Client: A tryptophan sits on one strand of this target's binding site, with an arginine on another. The target is a FeoA family protein from Spirochaetaceae, and the binder is a nanobody.

Target: MCTLDRLSAGCRGVIDSLQGGNGFISRVSAIGFTPDTVVTMVSRRGRGPVLVWLRDSEVALGRGEAAKITVREVL

Starting nanobody: QVQLQESGGGLVQAGGSLRLSCAASGSTSGITDMGWYRQAPGKQREFVAISSKTSGPAAGSVKGRFTISRDNAKNTVYLQMNSLEPEDTAVYYCNVLKLVTEYWGQGTQVTVSA

Co-folded model of the target and the binder:
Amino acid sequence: MCTLDRLSAGCRGVIDSLQGGNGFISRVSAIGFTPDTVVTMVSRRGRGPVLVWLRDSEVALGRGEAAKITVREVL
Amino acid sequence: QVQLQESGGGLVQAGGSLRLSCAASGSTSGITDMGWYRQAPGKQREFVAISSKTSGPAAGSVKGRFTISRDNAKNTVYLQMNSLEPEDTAVYYCNVLKLVTEYWGQGTQVTVSA
Repeated sequence: MCTLDRLSAGCRGVIDSLQGGNGFISRVSAIGFTPDTVVTMVSRRGRGPVLVWLRDSEVALGRGEAAKITVREVL
Repeated sequence: QVQLQESGGGLVQAGGSLRLSCAASGSTSGITDMGWYRQAPGKQREFVAISSKTSGPAAGSVKGRFTISRDNAKNTVYLQMNSLEPEDTAVYYCNVLKLVTEYWGQGTQVTVSA
């Protein structure tokens, strides 16, 4: 288990849970960040936002936002 | 079980192009993502490109030069590599996701000479 922001580029995680306020959870769930969905890290560079691949879409998330999404790593 | 057959690797001069192919066979129902990774000697495996349906993003280091595509009728993913540089020299691996399980090809060598 780790947070989404800690996935290395090219690695995948299965979404386990979301943390944060109702507004945040509602917004990212609508994009597709829901339990049991597979997400792939596309780009994690330095200090900037992360780019992830989910449900045939590339989504940008802030590091703080990604840190609120818990995943089970696909090994 | 999913079996992956890669092809299209080889030796090419800098500035040249190659097209890699990877055909999936066996129990292919439920494949969602197909993609490409590469590993140069002494380095960690690096993400190259991923597709869920027909196209998708590429890693920043190859963006604009490499394009992923799929022929879903053949369960085949392609990597079009243009403007190749010596730094692109690596073993390229096909990767597919079926449910939550990854499958990997044996790899195909790409060598880019100056």

How do they meet?

Consultant: The structures and every shift in binding come from computation, not experiment. Numbering runs sequentially along each chain, without an antibody scheme. The nanobody's CDR2 lies against the target's Trp53, its CDR1 and CDR3 reach the target's Arg12, and its framework residues Tyr37 and Phe47 rest on the target's Gly10.

Client: Take S52T+L97E first. The binder's Ser52 hydrogen-bonds to the target's Trp53 and touches Asp56, while Leu97 lies against the target's Arg12 and Val38.

Consultant: Predicted affinity falls sharply, and no reliable pose emerges. Threonine may crowd CDR2, or glutamate may suit the nonpolar Val38 poorly.

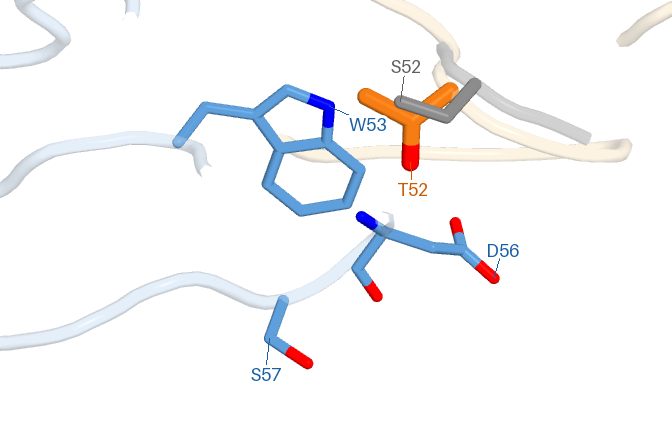
S52T, with the mutant overlaid on the earlier pose near the target's Trp53, Asp56 and Ser57; the old side chain is gray, the new one orange and target residues blue. In every panel, a dashed line is a polar contact in that particular model; only those that persist from model to model count as bonds in the text.

Client: What about D33R? Asp33, in CDR1, forms a salt bridge with the target's Arg12.

Consultant: It is computed to be strongly unfavorable, leaving the binding mode uncertain. A positive charge facing Arg12 presumably turns attraction into repulsion.

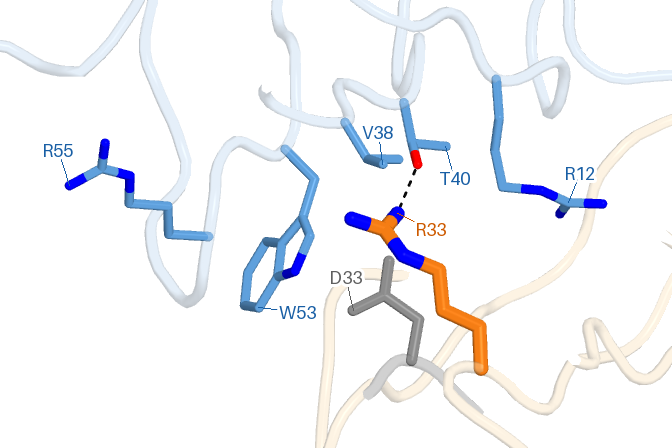
D33R with the target's Arg12, Val38, Thr40, Trp53 and Arg55.

Client: And G56R+L99H? The binder's Gly56 grazes the target's Trp53, and Leu99 grazes its Val38.

Consultant: This mutant is expected to be a weaker binder, and it cannot be placed confidently. Such faint starting contacts explain little, though arginine may need more room than the glycine site offers.

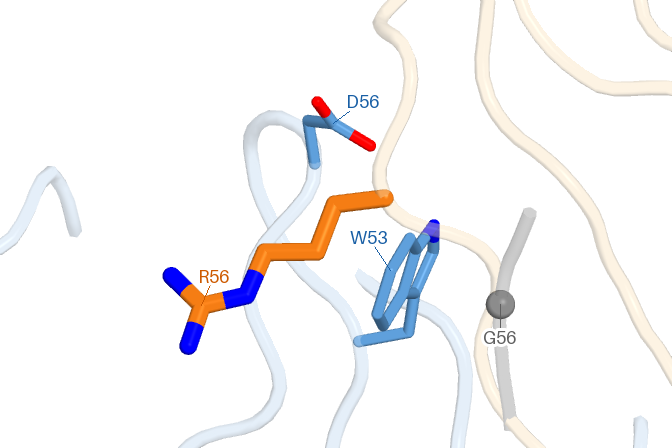
G56R, with the mutant overlaid on the earlier pose near the target's Trp53 and Asp56.

Client: D33S+I50V changes the salt-bridging aspartate along with Ile50, which sits against the target's Thr40 and Trp53.

Consultant: The pair is predicted to impair binding severely, with no dependable pose. Losing the charge, shortening the nonpolar side chain, or both could be responsible.

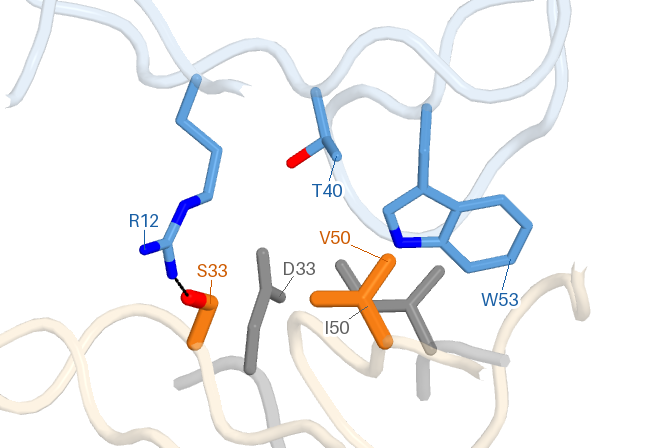
I50V and D33S with the target's Arg12, Thr40 and Trp53.

Client: D33F+G56V revisits the partner of the target's Arg12 and the glycine beside its Trp53.

Consultant: Predicted affinity drops steeply, and the pose is again unresolved. Phenylalanine cannot form the salt bridge, and valine may also strain the loop.

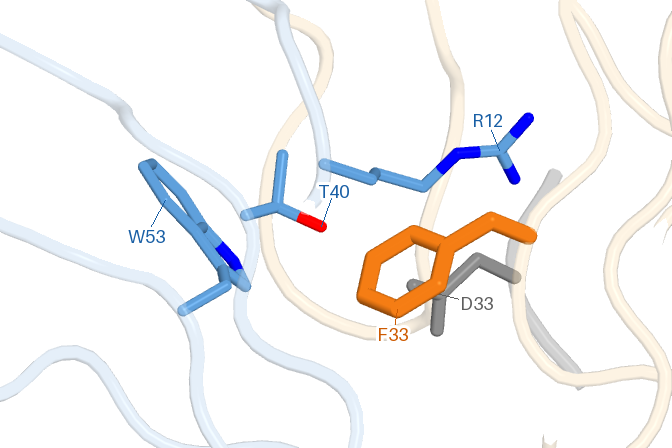
D33F with the target's Arg12, Thr40 and Trp53.

Client: Next is T54N+E102Q. Thr54 has no consistent contact; Glu102, in CDR3, forms a salt bridge with the target's Arg12 and touches Val74.

Consultant: Predicted affinity rises greatly, making this the incumbent, the design that later mutants build on and are compared with. Gln102 hydrogen-bonds to Arg12, keeps Val74 and adds a hydrogen bond to the backbone of the target's Leu75. An amide can donate hydrogen bonds, unlike a carboxylate, which may explain the gain. Asn54 still lacks a steady partner, but neither replacement appears alone.

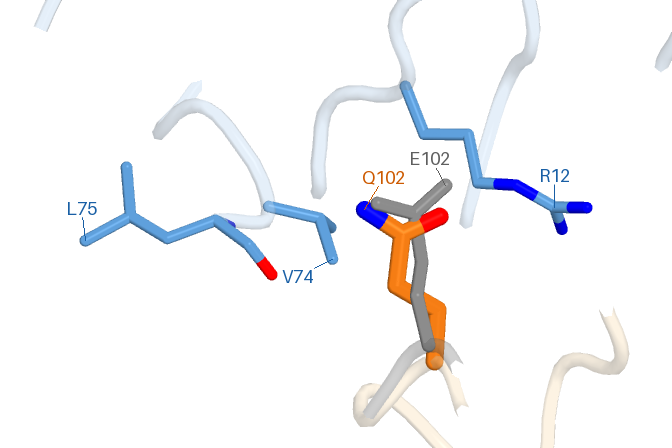
E102Q with the target's Arg12, Val74 and Leu75.

Client: What of I50Q+S52F? Both original residues touch the target's Trp53, with Ile50 also on Thr40 and Ser52 on Asp56.

Consultant: They are predicted to be highly deleterious. Gln50 trades its packing for a hydrogen bond to the target's Arg12. Phe52 lies against the target's Trp53, Arg55 and Asp56 without serine's hydrogen bond, and the binder's Lys53 leaves Asp56. Lost nonpolar packing and added bulk are both plausible causes.

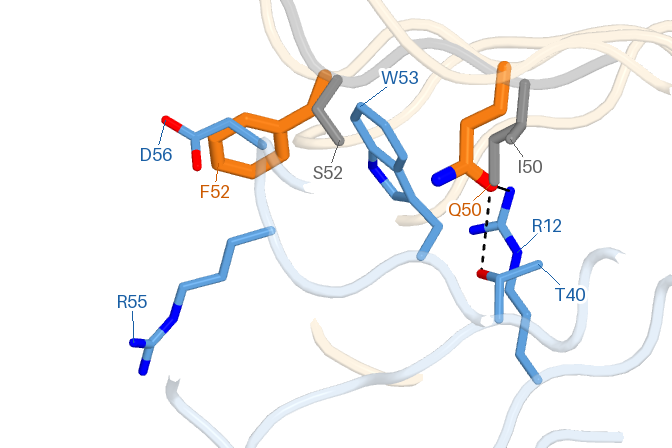
S52F and I50Q with the target's Arg12, Thr40, Trp53, Arg55 and Asp56.

Client: And P57Y? The binder's Pro57 rests on the target's Val42 and Trp53.

Consultant: It is predicted to improve binding and is carried forward. Tyr57 keeps those contacts and reaches the target's Leu51, so the ring probably covers this nonpolar patch more fully. The binder's Asp33 now hydrogen-bonds to Trp53 in place of Ser52. Both Ser52 and Asn54 hydrogen-bond to the target's Asp56, while Lys53 loses its packing there.

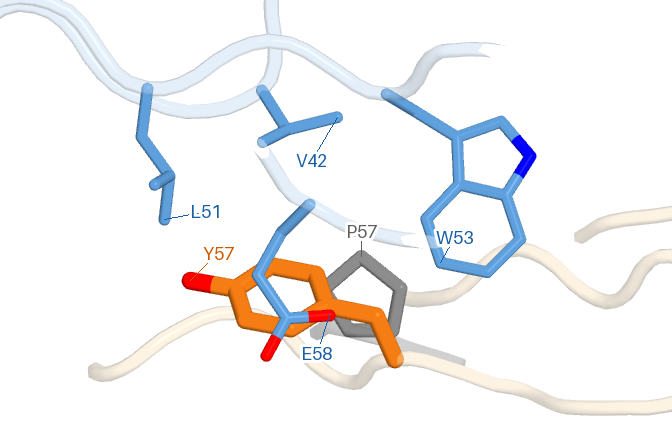
P57Y with the target's Val42, Leu51, Trp53 and Glu58.

Client: V100T alters a CDR3 valine lying on the target's Val14 and Val38.

Consultant: Predicted affinity hardly moves, so the incumbent stays. Threonine has nearly the same shape and touches the same residues.

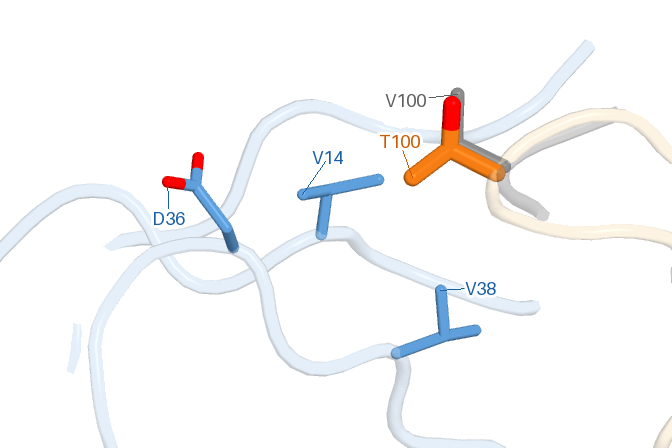
V100T with the target's Val14, Asp36 and Val38.

Client: How about A58T, where the binder's alanine has no regular contact?

Consultant: That is predicted to be neutral and is not kept. Threonine finds no partner either.

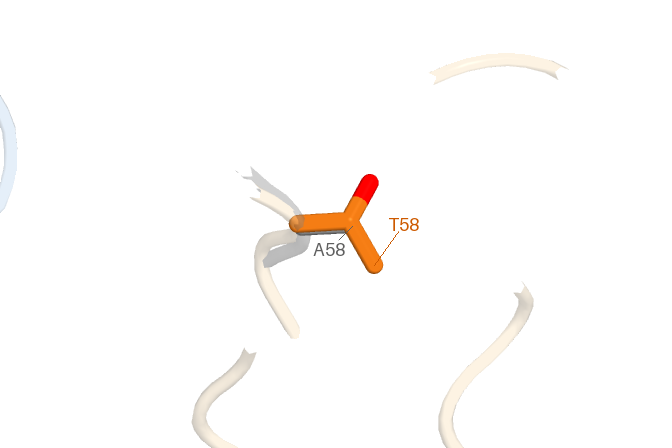
A58T, with no target residue close enough to draw.

Client: Then S52G+V100T. Ser52 now hydrogen-bonds to the target's Asp56, and Val100 still lies on its Val14 and Val38.

Consultant: The combination is computed to be favorable and becomes the incumbent. Thr100 keeps the valine's contacts. Gly52 only brushes the target, but the backbones of the binder's Lys53, Asn54 and Ser55 now hydrogen-bond to Asp56. Since V100T alone looks neutral, glycine is the likely cause, perhaps by letting CDR2 curl around the carboxylate.

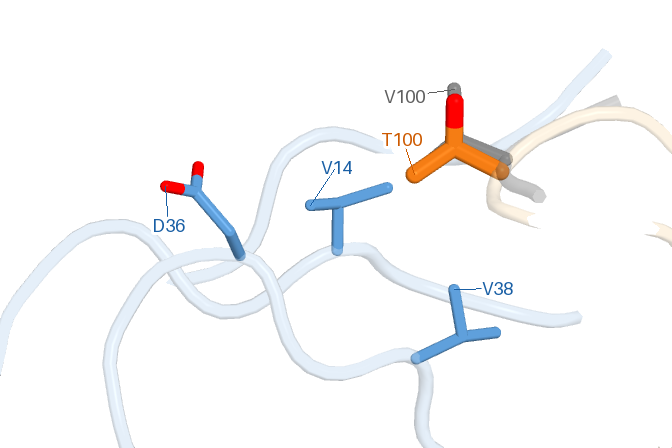
V100T with the target's Val14, Asp36 and Val38.

Client: What happens with Y57I+L97F? Tyr57 covers the target's Val42, Leu51 and Trp53, and Leu97 touches its Arg12 and Val38.

Consultant: Expect a much weaker binder. Ile57 gives up Leu51 and touches the target's Glu58, Phe97 adds a contact with its Val74, and the binder's Phe47 loses Val42. Poorer coverage of the nonpolar patch may be the cost, though the larger Phe97 could also shift the fit.

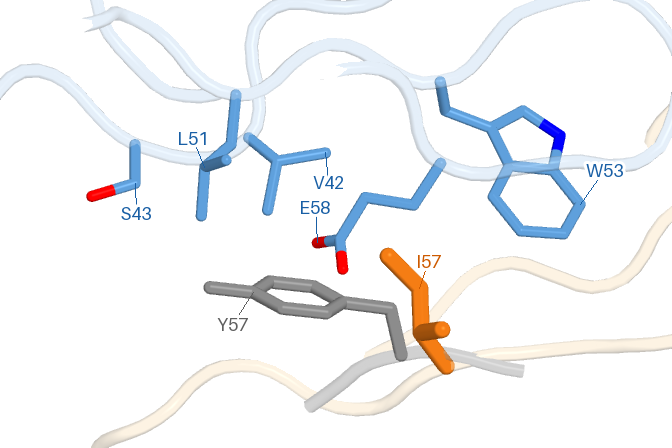
Y57I with the target's Val42, Ser43, Leu51, Trp53 and Glu58.

Client: Consider D33N+G56S. Asp33 now engages the target's Arg12 and Trp53, and Gly56 skims that tryptophan.

Consultant: Predicted affinity falls. Asn33 retains a hydrogen bond to Arg12 but loses the salt bridge and the bond to Trp53. Ser56 only brushes the target's Trp53 and Glu58. The missing charge probably matters, although the serine may contribute.

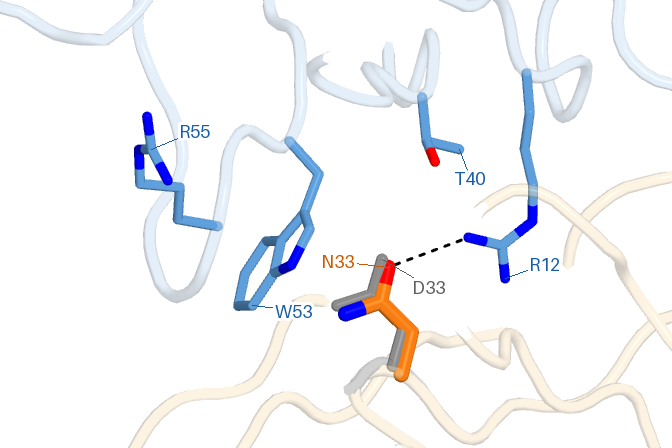
D33N with the target's Arg12, Thr40, Trp53 and Arg55.

Client: And I50L+N54R? Ile50 sits on the target's Thr40 and Trp53; Asn54 bonds to its Asp56 through backbone and side chain.

Consultant: The predicted effect is negligible, so the incumbent stands. Leucine preserves the packing, and Arg54 keeps the backbone bond while forming a salt bridge with Asp56. An exposed salt bridge may be worth little more than the hydrogen bond it replaces.

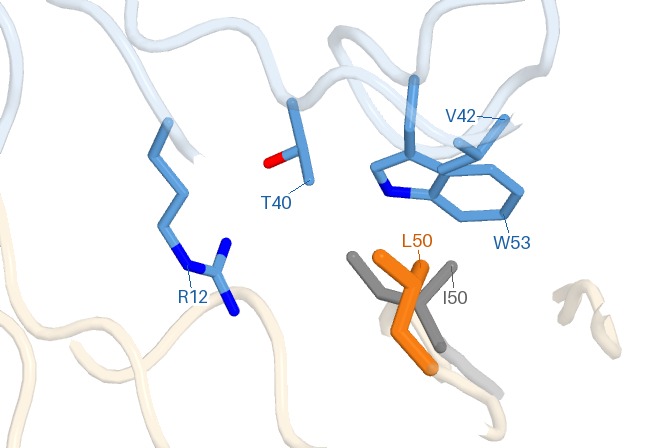
I50L with the target's Arg12, Thr40, Val42 and Trp53.

Client: I50K+S55N changes that same isoleucine and Ser55, which hydrogen-bonds to the backbone and side chain of the target's Asp56.

Consultant: This is computed to be very unfavorable, and no trustworthy pose results. Lysine would put positive charge on a packing surface near the target's Arg12, and asparagine might disturb the hold on Asp56.

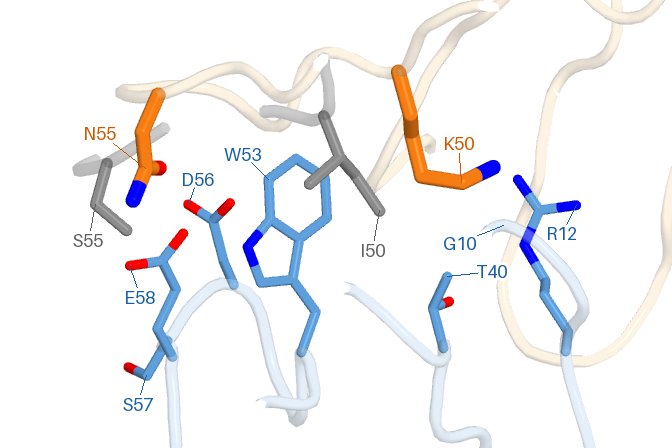
I50K and S55N with the target's Gly10, Arg12, Thr40, Trp53, Asp56, Ser57 and Glu58.

Client: What about L99F, at the leucine grazing the target's Val38?

Consultant: Predicted affinity is essentially unchanged, and leucine stays. Phenylalanine is just as peripheral.

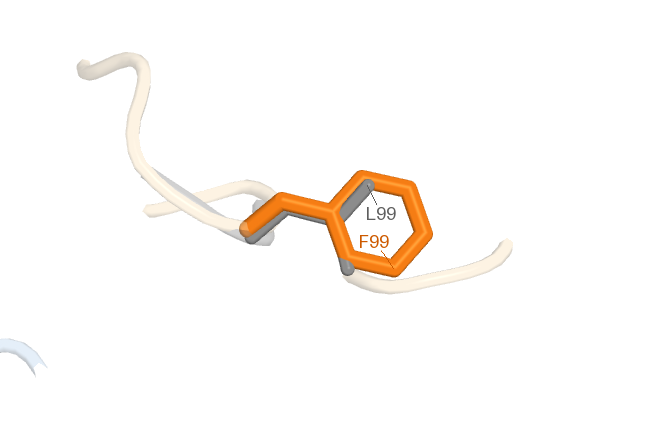
L99F, with no target residue near enough to show.

Client: And S29E+N54T? Ser29, in CDR1, has no lasting contact, while Asn54 bonds to the target's Asp56.

Consultant: They are predicted to be neutral together and are not adopted. Glu29 gains no steady contact, and Thr54 bonds to Asp56 as asparagine does. The binder's Ser55 swaps a hydrogen bond to that aspartate for packing. Position 54 seems to accept varied polar side chains.

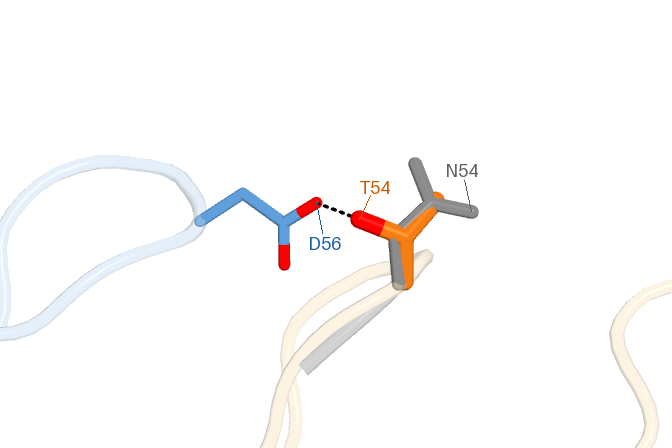
N54T with the target's Asp56.

Client: Then there is I50F+Y57R. Both original residues touch the target's Trp53, with Ile50 also on Thr40 and Tyr57 on Val42 and Leu51.

Consultant: The pair is predicted to impair binding greatly. Phe50 extends to Val42, while Arg57 leaves Leu51 and Trp53 and forms a salt bridge with the target's Glu58. The binder's Phe47 loses Val42 and Ser55 loses backbone bonds with Asp56, although Gln102 gains contacts with the target's Val74 and Leu75. The new interactions apparently cannot offset the disturbed packing.

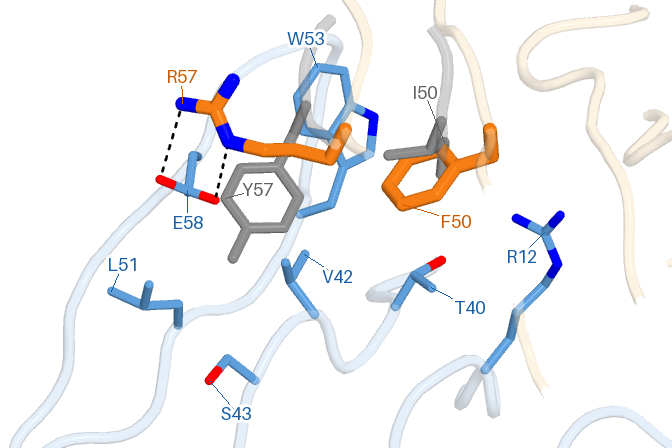
Y57R and I50F with the target's Arg12, Thr40, Val42, Ser43, Leu51, Trp53 and Glu58.

Client: Which design comes out best overall?

Consultant: The one carrying S52G+T54N+P57Y+V100T+E102Q. It has a confidently modelled interface and is expected to be a far stronger binder than the start.

Final nanobody: QVQLQESGGGLVQAGGSLRLSCAASGSTSGITDMGWYRQAPGKQREFVAISGKNSGYAAGSVKGRFTISRDNAKNTVYLQMNSLEPEDTAVYYCNVLKLTTQYWGQGTQVTVSA

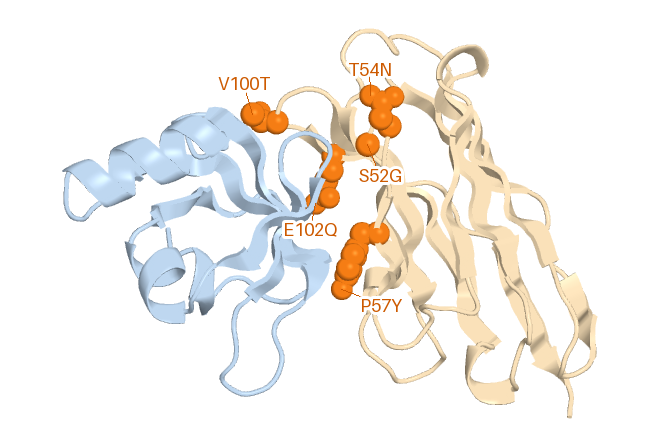
The whole final complex, with the target pale blue, the binder pale orange and side chains that differ from the start as orange spheres.

Client: So what does this target want?

Consultant: Around the target's Arg12, the predictions favor aspartate at binder position 33 and glutamine at 102, which also reaches the Leu75 backbone, supported by Asn95 and Leu97. On the target's Thr40, Val42, Leu51 and Trp53, they favor isoleucine or leucine at 50 and tyrosine at 57, with the framework's Tyr37 and Phe47 on neighboring Gly10. For the target's Asp56, they favor glycine at 52, a polar residue at 54 and serine at 55, in a loop that offers backbone hydrogen bonds. Binder positions 29, 58, 99 and 100 appear tolerant of the replacements that prove neutral.

The clearest thing to avoid is positive charge at 33. Removing the charge there, putting polar or aromatic residues at 50, enlarging 52 or 56, and replacing Tyr57 or Leu97 also accompany predicted losses, but that evidence comes from paired replacements and is less certain.